# Fitting a minibinder to a DUF3862 protein

The surface this binder covers is mostly β-sheet, with nearby loops and a short stretch of helix. It belongs to a DUF3862 domain-containing protein from Cohnella nanjingensis. All structures are computed, and changes in binding reflect how a prediction judges each variant's interface, not a measurement.

Target sequence: MVLLTACGSSKGEDAKPSASASVQASQPAGDKDGVTITKEEYGKIESGMTYKEIIEIVGGEGDVLSEAGKKGDKNYASVVMYKGKGGVGASASFVFLNDELQTKSQLGLE

Starting binder, 89 residues: QFKSFIFSLTIGGNFEFELRITSFEGAKNIITAIKKQLEVQGLGELSEELEEIFEEMLEAVEEKDERKLERLLRRFMRRLEREVERLLQ

Here is the predicted structure of the unmutated complex.
């Protein structure tokens, strides 16, 4: 990493257009190391909820792994996955249509 | 006059799957997304084994055959339950 020396890198330097970063918030409201969903949180999530509502329940964003259709269209679909609290591979996934939850699934959550 | 389909499945505390389809509009994208959903949770081989049922469901959506779609969704849920039970034991 010494290299960054010089370039101190690419890092900071490149200017971060930190714009996007002002990232929300930088608030450490809690301790998370990457957002994980628990079985209790999964149980609070119900069909028809928006992704924003789920983010509020879980405490952060998941990974959007697939999208179909045109954003803004009523047939726009997306698949969001969260790593879960539990053994290896514990996870939950959510399918949205037009930003309304249609399918939810969990495997191994605690 | 489409009746909403709501199905749920719980296998112990280790696997839960809930599905809601409220119209033919968008159902194709939901069914396709379920295939991806299973893949990302490590159930990709299962998703392939269910491919025939997925194709039949897409046909029922295309034909707007509500009763056929309901039968296929129930078959899908039963087959999903059996296969996940085998995987989790």
């Amino acid at each position: 990493m010494v290299l960054l020396t010089a370039c101190g890198s690419s890092k900071g330097e490149d200017a971060k257009p930190s714009a996007s970063a002002s990232v929300q918030a930088s608030q450490p409201a809690g301790d998370k190391d990457g957002v994980t969903i628990t079985k209790e949180e999964y149980g609070k999530i119900e069909s028809g909820m928006t992704y924003k509502e789920i983010i509020e329940i879980v405490g952060g964003e998941g990974d959007v792994l697939s999208e179909a259709g045109k954003k803004g269209d009523k047939n726009y679909a997306s698949v969001v996955m969260y790593k879960g609290k539990g053994g290896v591979g514990a996870s939950a996934s959510f399918v949205f249509l037009n930003d309304e939850l249609q399918t939810k699934s969990q495997l191994g959550l605690e | 006059q489409f009746k909403s389909f709501i199905f749920s499945l719980t296998i112990g505390g280790n696997f839960e799957f809930e599905l809601r389809i409220t119209s033919f509009e968008g159902a194709k994208n939901i069914i396709t997304a379920i295939k991806k959903q299973l893949e990302v949770q490590g159930l990709g081989e299962l998703s392939e084994e269910l491919e025939e049922i997925f194709e039949e469901m897409l046909e029922a959506v295309e034909e707007k055959d509500e009763r056929k779609l309901e039968r296929l969704l129930r078959r899908f849920m039963r087959r999903l339950e059996r296969e996940v039970e085998r995987l989790l034991q």

The binder's second strand pairs with the target strand running from Q102 to L107, and its first helix lies across the sheet. Every substitution is in the binder. Each variant is built on the baseline, the best design so far, and replaces it only by ranking better.

## 1. How does F17A/E18D fare?

It comes out far behind in the prediction. F17, on the pairing strand, rests against target T103, whereas alanine only grazes its target neighbors. D18 keeps the backbone hydrogen bond and packing with target K104 and adds a salt bridge. Losing the ring is a plausible cause, but the substitutions are not separated.

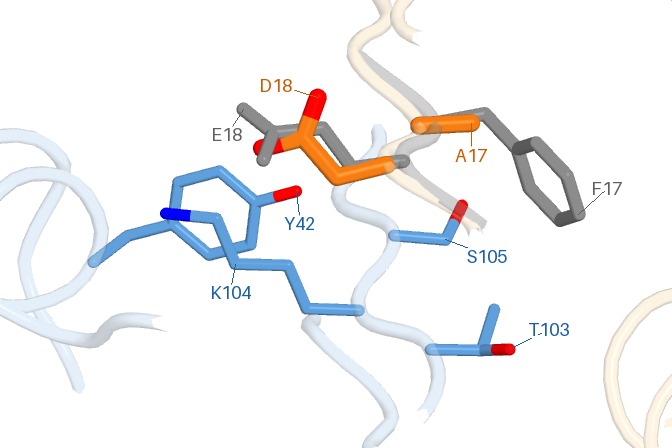
F17A/E18D near target Y42, T103, K104 and S105, with old side chains gray, new ones orange and target residues blue. These views use one predicted model apiece and draw its polar contacts as dashes; a bond that most other predictions lack is treated as absent in the text.

## 2. What does R20Q/E25D do?

The ranking hardly moves. Q20 preserves the strand's backbone bond to target Q102 and now touches target S47. In the first helix, the shorter D25 gives up the salt bridge to target K74, which suggests that this charge pair is dispensable.

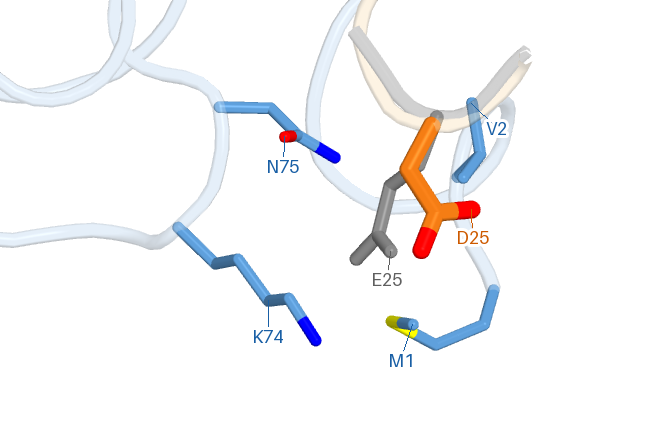
E25D with target M1, V2, K74 and N75, the old binder overlaid on the new pose.

## 3. Where does E16D/Q37Y rank?

It ranks far worse. D16 retains the strand's contacts with target Y42, S105 and Q106. In the helix, Q37 hydrogen-bonds to the backbone and side chain of target S93, but tyrosine loses both bonds and the packing against target V95 and T103. A bulky ring seems a poor substitute for a flexible amide here.

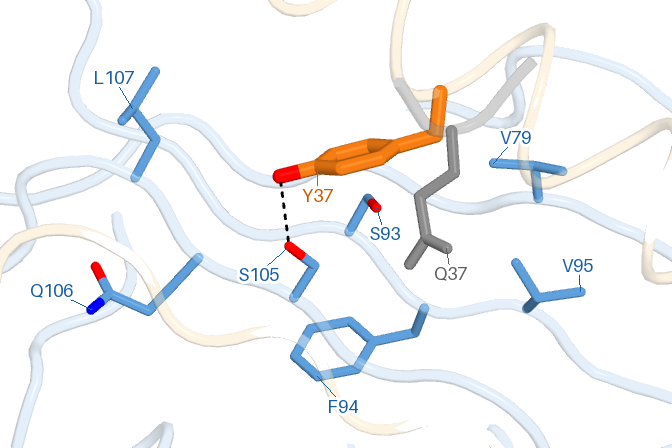
Q37Y among target S93, V95 and S105.

## 4. What happens with F17E/E55D?

A much weaker binder is expected. E17 trades packing on target T103 for a hydrogen bond to target S105, while binder Q41 loses its bonds to target S91 and S93. Position 55, in the second helix, has no lasting target contact either way. Together with variant 1, this suggests that position 17 needs nonpolar bulk.

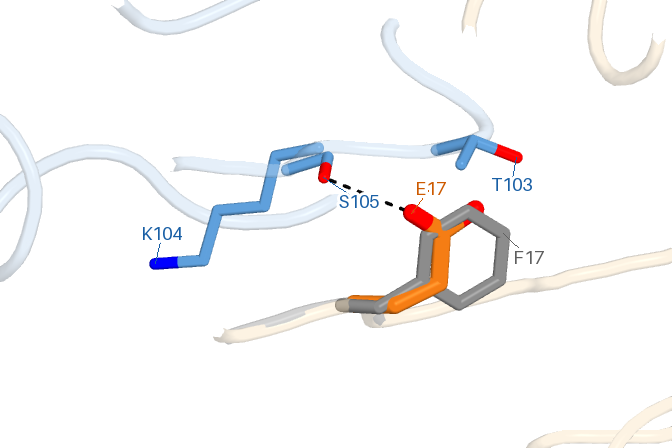
F17E beside target T103, K104 and S105.

## 5. How does E16Y/E18D compare?

This pair ranks worse. Y16 still lies against target Y42 and Q106 and keeps its backbone bonds, but the side-chain hydrogen bond to Q106 disappears. D18 holds target K104 as glutamate does. The missing bond may matter, although aspartate's weak preference for strands could also contribute.

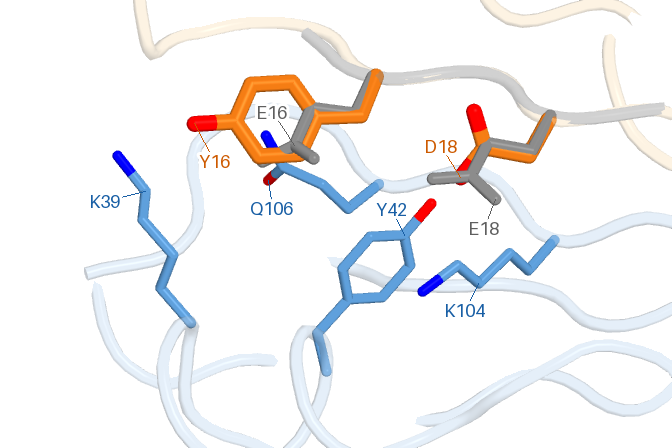
E16Y/E18D near target K39, Y42, K104 and Q106.

## 6. What comes of R20N/Q41K?

The prediction puts it behind the baseline. N20 maintains the backbone bond to target Q102. The helix residue Q41 bonds to target S91, S93 and S105, whereas lysine merely leans on S105. An amide can both donate and accept hydrogen bonds, so it probably suits these serines better than lysine, which only donates.

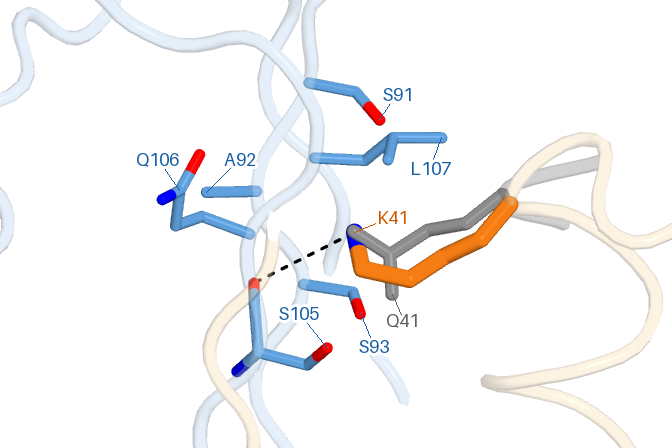
Q41K facing target S91, S93 and S105.

## 7. What is the effect of A33P/L88M?

It ranks about level with the baseline. P33 sits against target V95 as alanine does, and binder I30 now reaches V95 too. Position 88, in the third helix, goes from brushing target L107 to no stable contact. Proline usually strains a helix, yet no net cost appears here.

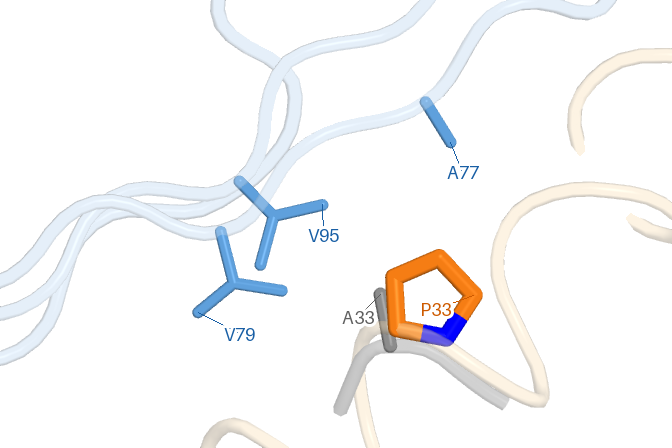
A33P next to target A77, V79 and V95.

## 8. How does F15A/I34V perform?

It is expected to be a weaker binder. The strand's F15 covers target L107, which alanine scarcely reaches. In the helix, V34 makes firmer contact with target T103 than isoleucine does. Lost hydrophobic cover on L107 is the likelier explanation.

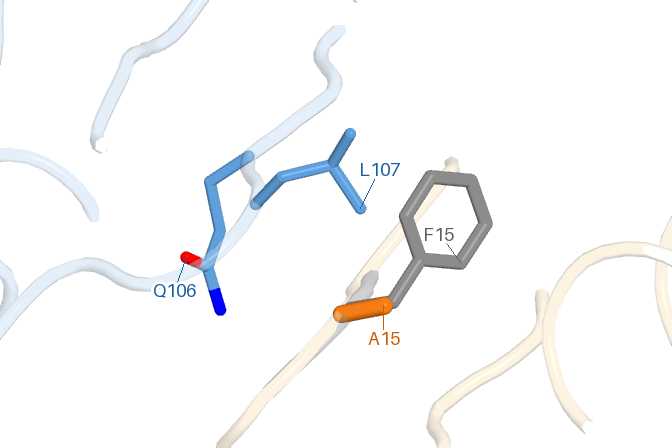
F15A with target Q106 and L107, the old binder overlaid on the new pose.

## 9. Where does N29H/K36Q land?

It comes out behind. H29 rests against target A68 and N75 but lacks asparagine's hydrogen bond to the N75 backbone. Further along the helix, Q36 exchanges lysine's packing on target L65, S66 and V79 for a bond to S66. Either loss could be responsible.

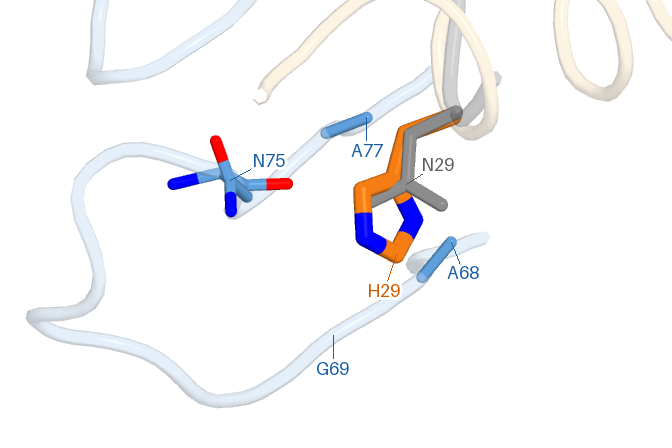
N29H near target A68, G69, N75 and A77.

## 10. What does F15Y/K36T change?

The prediction is essentially unchanged. Y15 keeps an aromatic ring on target L107, while T36 retains only the contact with target V79. Lysine's long reach therefore seems optional. Binder Q41 also loses its bonds to target S91 and S93, so those alone probably do not explain variants 4 and 6.

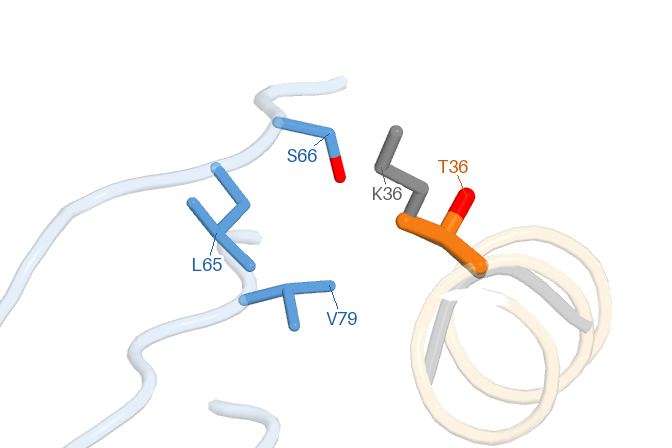
K36T opposite target L65, S66 and V79.

## 11. How does E18Q/I34L rank?

It ranks much the same. Q18 preserves the backbone bond and packing with target K104 and adds a hydrogen bond to target S47. L34 settles against target T103, which isoleucine only skims. The added contacts bring no clear gain, and position 18 apparently needs no negative charge.

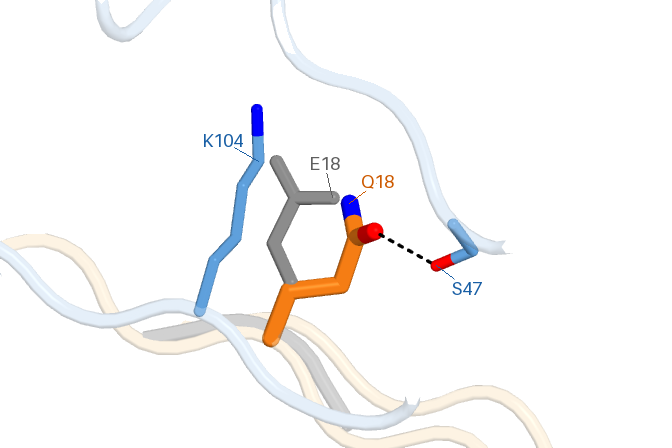
E18Q with target S47 and K104.

## 12. What follows from N29H/Q37K?

The variant falls far behind in the prediction. H29 again lacks the bond to target N75. K37 still bonds to target S93 and adds a bond to S105, but of glutamine's packing partners it keeps only target T103. Poorer packing or a partly buried charge may be costly, though H29 could share the blame.

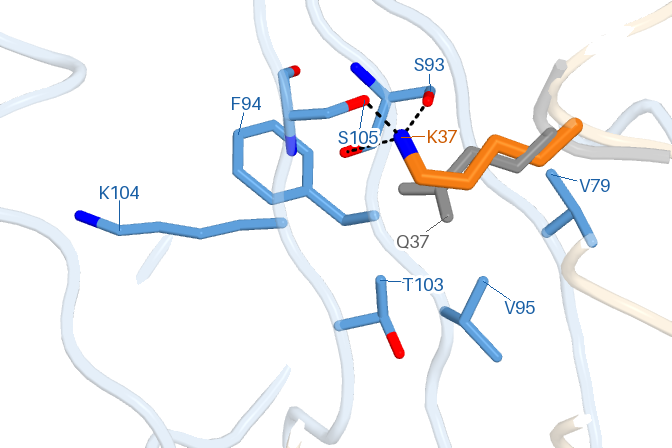
Q37K among target S93, V95, T103 and S105.

## 13. How does G12R/V40L fare?

It comes out ahead in the prediction and becomes the baseline. Loop position 12 has no persistent target contact before or after. In the helix, L40 keeps valine's contact with target L65 but loses M81, while binder Q41 and L43 now pack against target L107. Leucine favors helices more than valine does and may help seat this one, but G12R could also contribute.

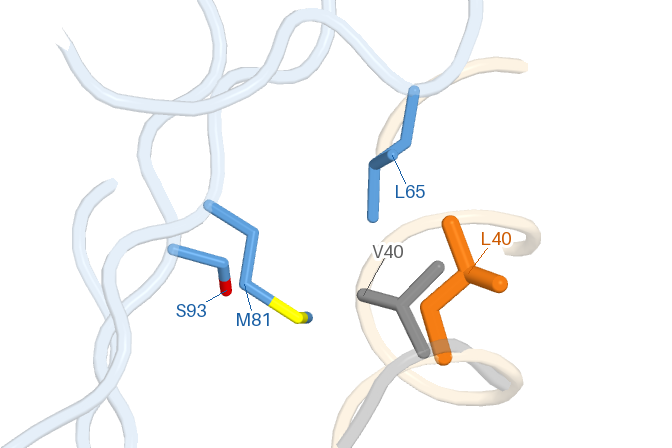
V40L near target L65, M81 and S93.

## 14. What does F5R/I30V do?

A stronger binder is expected, and both substitutions join G12R/V40L in the baseline. Loop position 5 makes no regular target contact with either residue. V30 touches target L97 and Q102 just as isoleucine does. Elsewhere, binder T22 gains packing and a hydrogen bond with target E100, and binder F17 reaches target S105. The smaller valine may allow a closer fit, though its effect is not isolated.

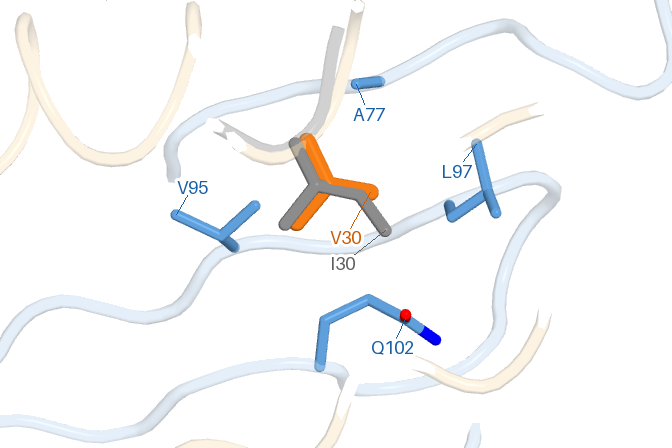
I30V beside target A77, V95, L97 and Q102.

## 15. How does T10E/I11M compare?

It ties with the baseline, more or less. Both positions lie in the binder's first strand and have no sustained target contact before or after. Binder Q41 picks up contact with target M81, without evident benefit.

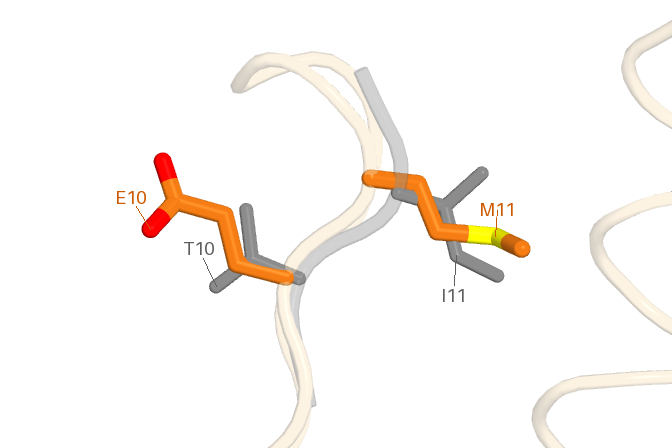
T10E/I11M, with no target residue close enough to draw.

## 16. What happens with I11M/E18T?

It ranks worse. M11 remains off the interface, and T18 keeps glutamate's contacts with target K104. Bonds to target K39 and Q106 shift from binder G13 to N14, and binder T22 loses its bond to target E100. Since variant 15 tolerates I11M, E18T is the likelier cause, although its own contacts do not show why.

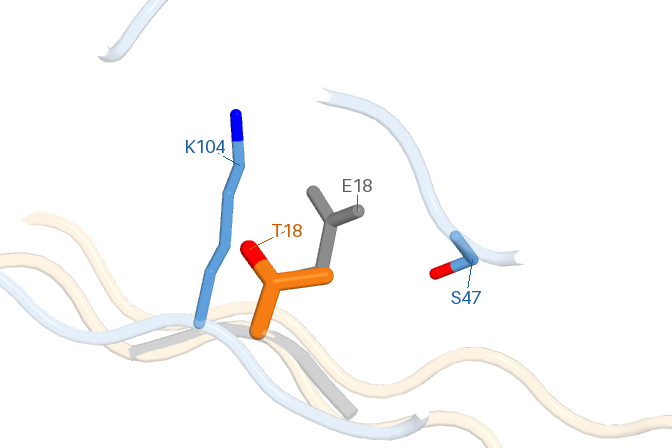
E18T with target S47 and K104.

## What this target wants

The best design is variant 14, carrying F5R/G12R/I30V/V40L. It ranks far better than the start, and its interface is predicted with confidence.

Final binder: QFKSRIFSLTIRGNFEFELRITSFEGAKNVITAIKKQLELQGLGELSEELEEIFEEMLEAVEEKDERKLERLLRRFMRRLEREVERLLQ

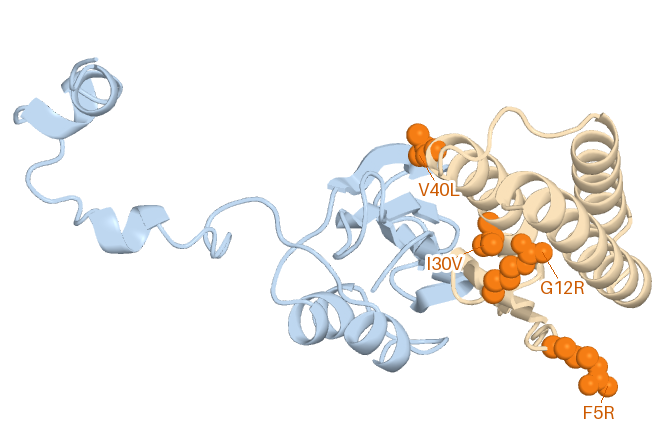
The final complex, with the target pale blue, the binder pale orange and side chains that differ from the start as orange spheres.

The predictions favor a binder strand paired with the target's edge through backbone bonds at binder positions 14, 16, 18 and 20. They favor an aromatic residue at 15 over target L107, phenylalanine at 17 against target T103, and glutamate at 16 bonding to target Q106. Position 18 appears to suit the longer glutamate or glutamine.

On the binder's helix, they favor amides: N29 for the target's N75 backbone, Q37 for target S93 and V95, and Q41 for target S105. The best design sets valine at 30 against target L97 and leucine at 40 against target L65, though each arrives alongside an arginine away from the interface.

Because substitutions come in pairs, the cautions are inferences. The predictions argue against removing the rings at 15 and 17, placing tyrosine at 16 or 37, lysine at 37 or 41, histidine at 29, or aspartate or threonine at 18. An added salt bridge or hydrogen bond is not enough by itself to lift a design.